# Shaping a minibinder against a Belliella prolyl isomerase

Our target is a peptidyl-prolyl cis-trans isomerase from Belliella, or possibly one domain of it. The site combines a hydrophobic patch, assembled from loops, a strand and a helix, with acidic side chains nearby.

Target sequence: MKRLSVVILSFFLLATGCISDQENADVILQREIQAFEKYIADNNVTGVKEERDPGLGFIFIWKETSESGVKPVPGQRVTVDYVGKFLENVVFDTSKEAVAKANNIFNANRIYEPLTYTFNAGSVIPGFDFAVSKMDIGDKILAFIPSLYAYGRAGSPPVIGGNTPLIFELELLPTILEEEDESDD

Starting minibinder, 94 residues: SEENDTEEQKEARKEIKEVIKQLEELVKKKADNKLLVKLFKAMKKAAEGADFGAVVKVVFEASQNKKELGEGDPLVQAILAGFIQLLFLVAILQ

Predicted structure:
Amino acid sequence: MKRLSVVILSFFLLATGCISDQENADVILQREIQAFEKYIADNNVTGVKEERDPGLGFIFIWKETSESGVKPVPGQRVTVDYVGKFLENVVFDTSKEAVAKANNIFNANRIYEPLTYTFNAGSVIPGFDFAVSKMDIGDKILAFIPSLYAYGRAGSPPVIGGNTPLIFELELLPTILEEEDESDD
Amino acid sequence: SEENDTEEQKEARKEIKEVIKQLEELVKKKADNKLLVKLFKAMKKAAEGADFGAVVKVVFEASQNKKELGEGDPLVQAILAGFIQLLFLVAILQ
């Protein structure tokens, strides 16, 4: 009876396609938190200070605390040296030339320098800004950033796949203030 | 657009409205907590507009100000849990 076989295949295809990819941001987040803790344990990651936000799923581990008391202010320019990597310890981006060369991602057409950008203005992925918001100028942290606050389900092809959590090594530097342009015509 | 919503997205829009209504009642009981009221108003606008970035911004600001918000108060805890609920619901609309 050939009609029964067709019906079984149709139900099977529908069941596998829809449920696993679309609705479980909370499940994805909990899986990523577990992967962060496994990474921390497997790599013996330690720091002088730690902060976990289980509701949001961030983990921050301070390698250095400056005690400067100077925090970023929304809308101001901030300057950050960074190394971005996957949980497999594969570096995908950095502001540091030496790190780019050491990880075979060096681009000779790129100027490698600390990233200066307008803080909390949508210039970077939200998780990067949140990590910077936790820092005093002079701090060095390891930031574990859930995919929900990075590139989400879409990713950033071809380098960053969908639902990919990120690790950033961050150093918050003093920003050299540019001379203001005032037009007195 | 809404016209191309999946069934999951249609349900999420309905749940967003219900969660906002519930949160509004709870926030009325904390009307003296000006920061909480401010954040709820921003959350309501962001979630009604399906603006995931704005929802994330509110959730981050709440996290950065837990002491001022009164994180030990069970009613504040319930309201902040509602913000997280809205985060996941709005994520479905993306």

Every structure and outcome we discuss is computed, with effects on binding inferred from models of the complex rather than measured.

At the start, the binder's helix 3 lays Phe52, Val56, Val59 and Phe60 against the hydrophobic patch, followed by the polar Ser63 and Gln64. Helix 4 contributes Leu87 and Phe88. Substitutions always refer to the binder, and we compare each mutant with the parent, meaning the best design so far.

## The polar end of helix 3 and its helix 4 partners

Our first mutant, S63H+L87V, is computed to be unfavorable. In the parent, Ser63 hydrogen-bonds to target Asp53 and rests against Phe130, while Leu87 meets target Leu148. The mutant yields no reliable binding arrangement, so we cannot trace the setback to either substitution.

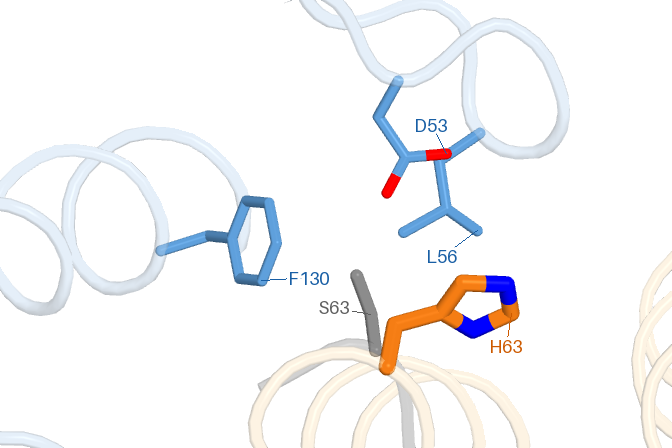
S63H near target Asp53, Leu56 and Phe130, with the mutant overlaid on the parent's pose; in the close-ups, old side chains are gray, new ones orange and target residues blue. Only one of the repeated predictions is pictured each time, with dashes for its possible hydrogen bonds; the text follows the consensus of the predictions, so the two can differ.

Q64T+L87V is predicted to be advantageous and becomes the parent. The shorter Thr64 gives up glutamine's hydrogen bond to target Ser133 and only grazes Phe130 and Lys134, while Val87 still reaches target Leu148. The binder repositions: its Lys57 hydrogen-bonds to the backbone of target Asn120, Lys66 forms a salt bridge with target Asp53, and Ile84 meets target Gly55. The smaller side chains may permit this new seating, but their contributions cannot be separated.

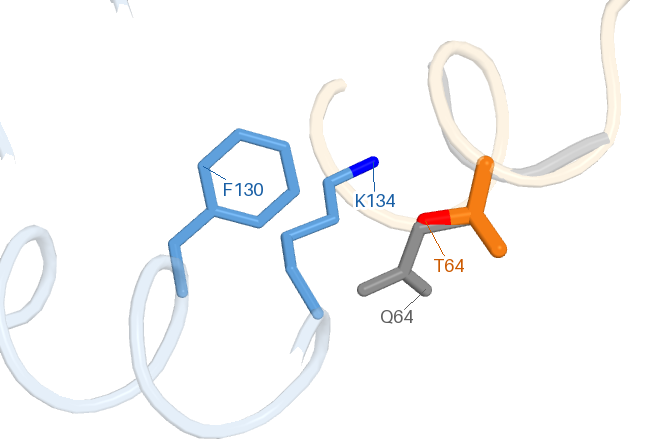
Q64T beside target Phe130 and Lys134, with the old binder overlaid on the new pose.

Next comes S63H+I84H, computed to be unfavorable. His63 keeps the hydrogen bond to target Asp53 and adds contact with Leu56, and His84 touches target Gly55 and Leu56 as isoleucine did. However, binder Lys66 loses its salt bridge to Asp53, which may outweigh the added packing.

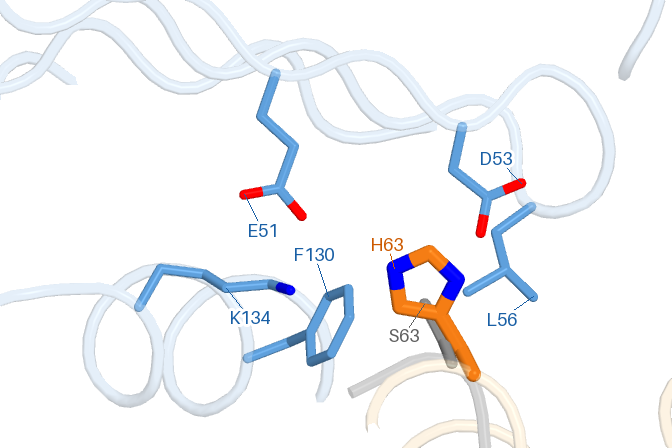
S63H with target Glu51, Asp53, Leu56, Phe130 and Lys134.

## The hydrophobic patch

F60S+Q85V is predicted to be severely damaging, and no dependable pose emerges. The parent's Phe60 nestles among target Leu56, Phe58, Pro126, Phe130 and Tyr149, whereas Gln85 merely brushes target Leu13. A small, polar serine cannot fill the ring's place, making it the likelier cause.

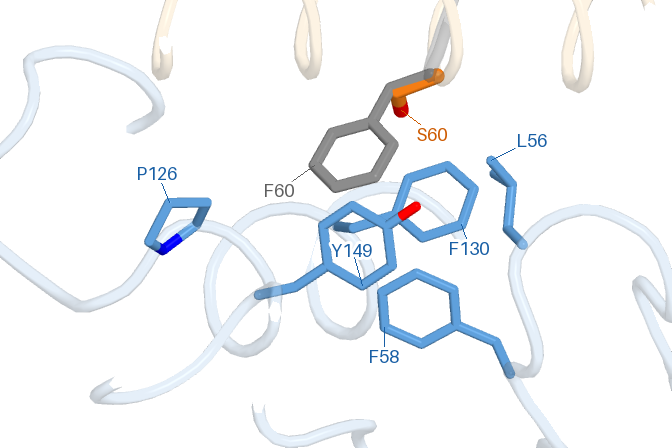
S60 of the F60S substitution, overlaid on the parent's pose, among target Leu56, Phe58, Pro126, Phe130 and Tyr149.

The computed result for F52V+S63E is also strongly unfavorable, without a credible complex. Phe52 has only a light contact with target Leu148 to lose. Glutamate at 63, though, replaces a hydrogen-bond donor to target Asp53 with a like charge, so repulsion is a plausible explanation.

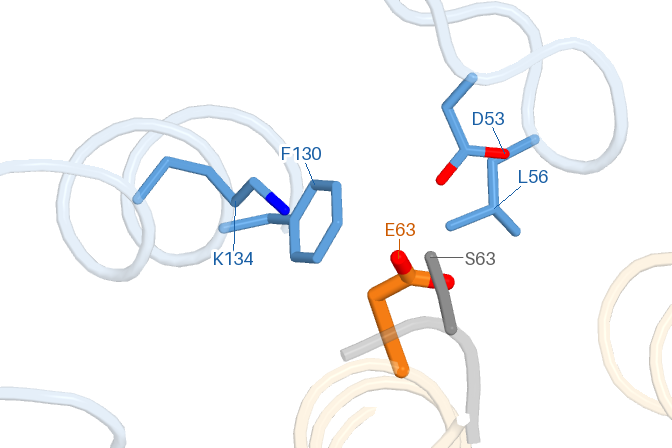
S63E near target Asp53, Leu56, Phe130 and Lys134.

F60Y+Q85N is predicted to be highly damaging, again leaving the binding arrangement uncertain. Tyrosine keeps the ring but adds a hydroxyl, which may be hard to accommodate in phenylalanine's greasy surroundings. Since the peripheral Gln85 changes too, this remains an inference.

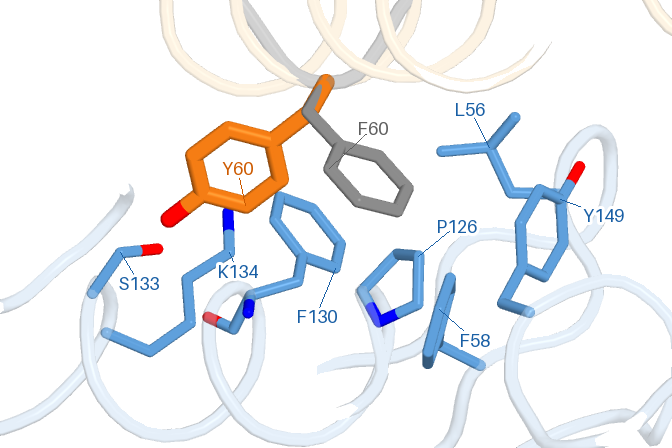
F60Y, overlaid on the parent's pose, with target Leu56, Phe58, Pro126, Phe130, Ser133, Lys134 and Tyr149.

With V59F+F88L, the computed effect is very unfavorable, and the model finds no convincing placement. Val59 sits against target Leu56, where a ring might crowd the interface. Leucine at 88 might also fail to replace Phe88's contacts with target Ala25, Asp26 and Leu148. Either could be responsible.

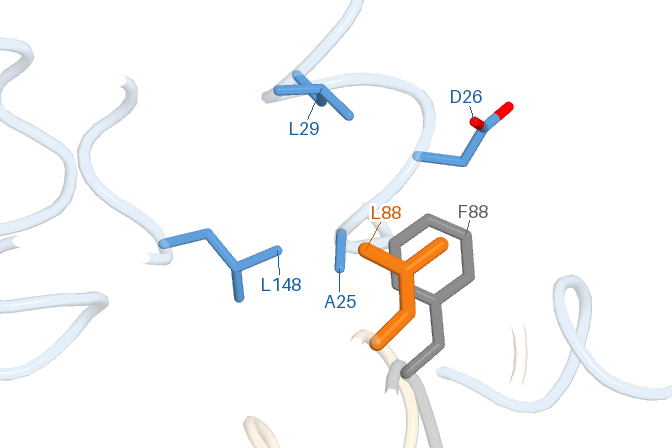
F88L beside target Ala25, Asp26, Leu29 and Leu148.

## The acidic edges

F88K, on its own, is computed to be strongly favorable and gives us a new parent. Lysine gives up the ring's contact with target Leu148, but still lies against Ala25 and now forms a salt bridge with Asp26. Here we can credit a single substitution. The chemistry makes sense: lysine's hydrocarbon stem supplies packing, and its positive tip complements a carboxylate that previously faced a nonpolar ring.

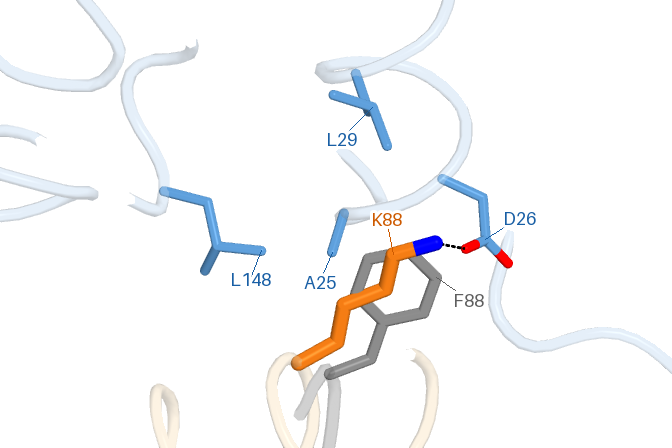
F88K with target Ala25, Asp26, Leu29 and Leu148.

S63H+I84E is predicted to be advantageous, and we carry both substitutions forward. His63 preserves serine's hydrogen bond to target Asp53 and also packs against Asp53 and Leu56. Glu84 keeps isoleucine's contact with target Gly55 but lets go of Leu56. The pose adjusts, bringing binder Val87 against target Tyr149.

Notice that S63H has already appeared in two unfavorable mutants. This time the Lys66 salt bridge survives alongside it, but both the accompanying substitution and the parent differ, so histidine alone cannot take the credit.

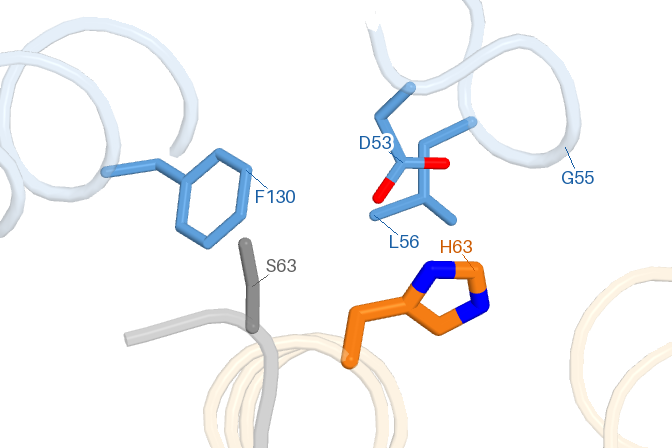
S63H among target Asp53, Gly55, Leu56 and Phe130.

## Around Phe60 and along the rim

For V59N+Q85I, the prediction is severely damaging. Where valine packed against target Leu56, the polar Asn59 only skims Leu56 and Tyr149. Ile85 trades a faint contact with target Asp26 for packing on Leu13. The binder shifts, Val87 leaves target Tyr149, and binder Glu8 comes close to the like-charged target Asp21. Weakened hydrophobic packing probably contributes.

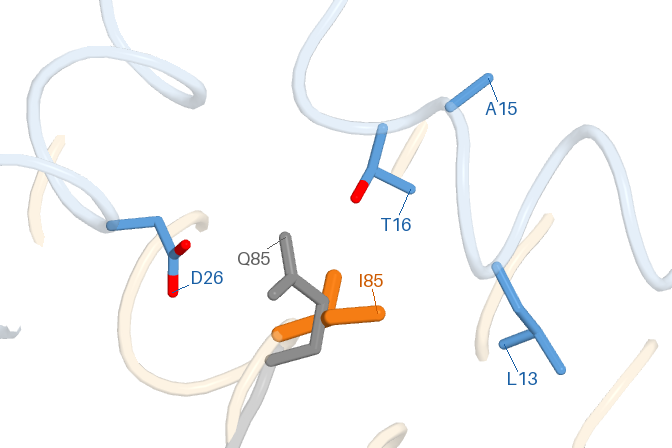
Q85I near target Leu13, Ala15, Thr16 and Asp26.

E11M+Q85L is predicted to be tolerated, with essentially no change, so the parent stays. Met11, on helix 1, reaches target Cys18 where glutamate had no lasting contact, and Leu85 settles against target Gln22. Extra contacts at the rim evidently need not improve a design.

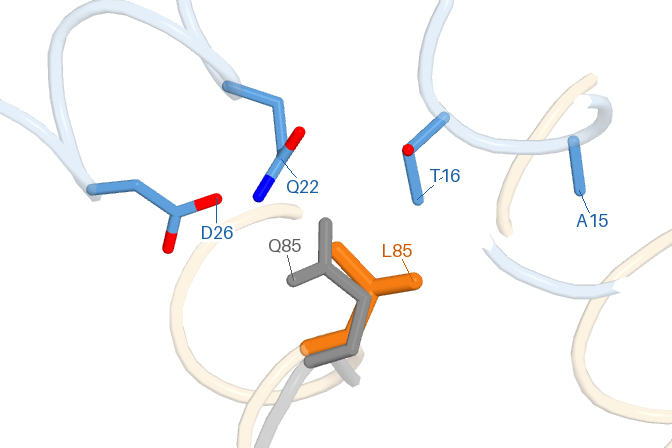
Q85L with target Ala15, Thr16, Gln22 and Asp26.

V56F+A78V is computed to be strongly unfavorable. Phe56 keeps valine's contacts with target Pro126 and Tyr149 and adds Phe58 and Phe130, while position 78 stays clear of the target. But the binder moves: Phe60 gains target Phe119 and Ser133, Val59 and Phe60 both lose target Leu56, and Phe52 loses target Leu148. The larger ring seems to displace its neighbors, although an indirect effect of Val78 is possible.

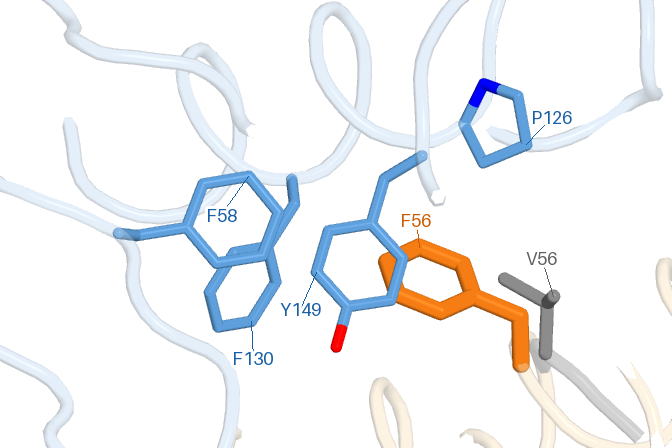
V56F against target Phe58, Pro126, Phe130 and Tyr149.

K66L+K88A is predicted to be damaging. Leu66 makes no persistent target contact, and Ala88 only grazes target Ala25 and Leu148. The salt bridges to Asp53 and Asp26 are both gone, which likely explains the decline, though we cannot apportion it.

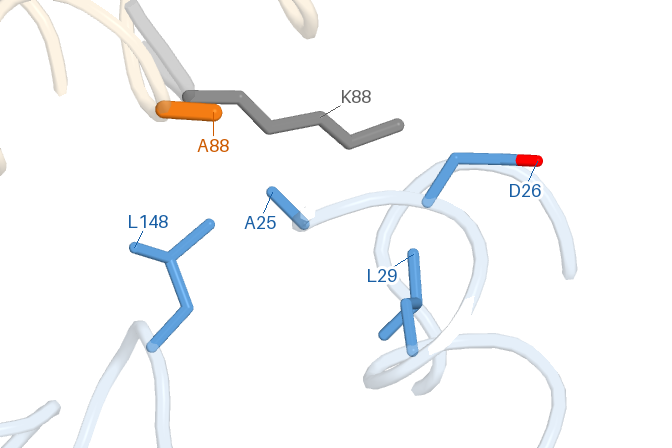
K88A beside target Ala25, Asp26, Leu29 and Leu148.

## Helix 1 and the surroundings of the site

E11D+L26A is computed to be neutral. Neither binder position holds a steady contact with the target before or after, so shortening these side chains has little to disturb at the interface.

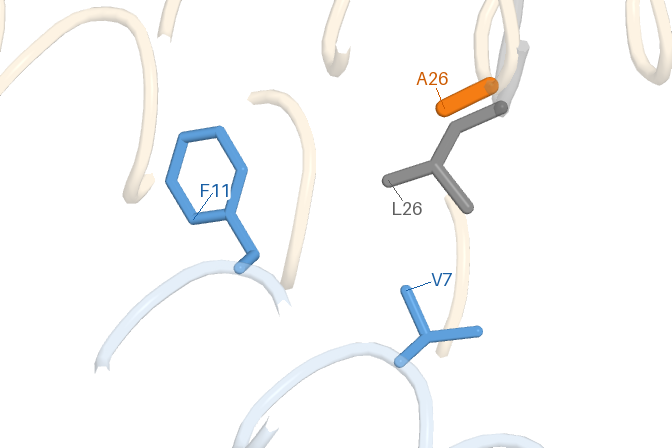
L26A, shown with target Val7 and Phe11.

Prediction finds L23S+A78Q tolerated, on a par with the parent. Both positions remain off the target. The pose shifts, putting binder Lys88 against target Gln22 and binder Glu8 near the like-charged target Asp21, with no net benefit.

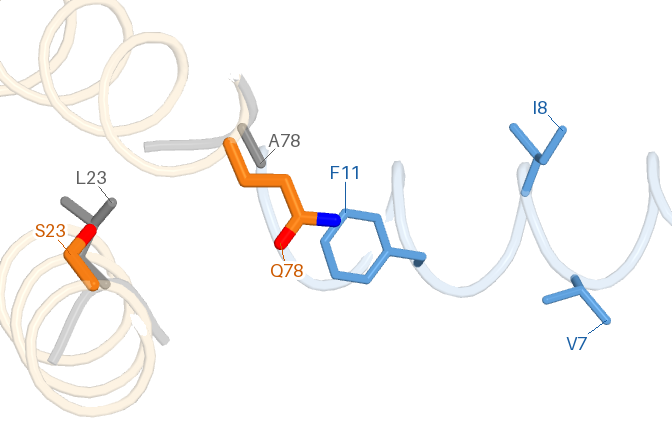
A78Q and L23S, shown with target Val7, Ile8 and Phe11.

Q22Y+K29M is likewise predicted to be tolerated, without gain. The binder moves, but neither the old polar side chains nor their more hydrophobic replacements engage the target consistently, and we keep the parent.

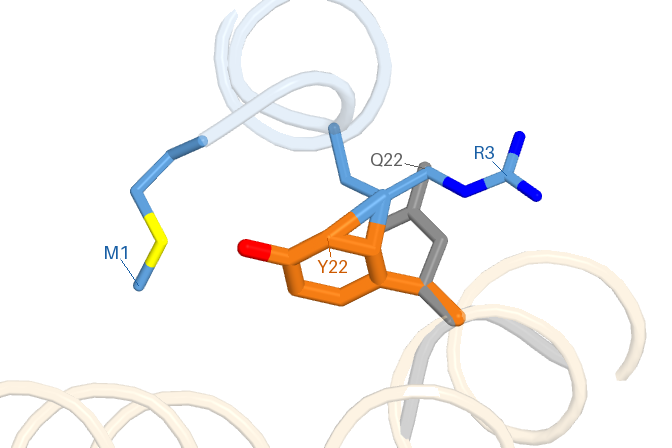
Q22Y, shown with target Met1 and Arg3, with the old binder overlaid on the new pose.

## What the target asks of a binder

The best design carries S63H+Q64T+I84E+L87V+F88K. It is computed to be far more favorable than the start, and its interface is modelled with confidence.

Final sequence: SEENDTEEQKEARKEIKEVIKQLEELVKKKADNKLLVKLFKAMKKAAEGADFGAVVKVVFEAHTNKKELGEGDPLVQAILAGFEQLVKLVAILQ

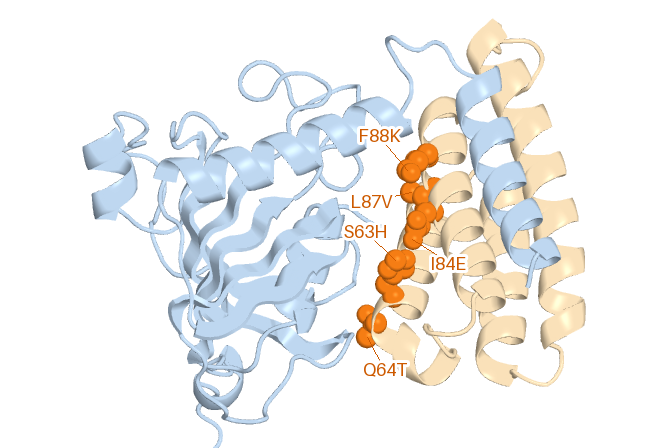
The whole final complex, with the target pale blue, the binder pale orange and side chains that differ from the start as orange spheres.

The predictions favor a closely fitted hydrophobic center. Binder Phe60 sits among target Leu56, Phe58, Pro126, Phe130 and Tyr149, flanked by compact valines at 56 and 59. Binder Phe52 and Val87 cover target Leu148, with Val87 also reaching Tyr149.

Around that center, they favor partners for the target's aspartates: lysine at 88 for Asp26, which is the one benefit shown in isolation, and lysine at 66 plus a hydrogen-bond donor at 63 for Asp53. Thr64 and Glu84 belong to the favored combination without being individually tested, and the unchanged binder Glu8 pairs with target Arg153 in the final model.

What to avoid comes from paired substitutions, so it is less certain: serine or tyrosine at 60, rings at 56 or 59, a polar residue at 59, a negative charge at 63, and removal of the two lysines. The substitutions tried on helix 1 offer no predicted gain.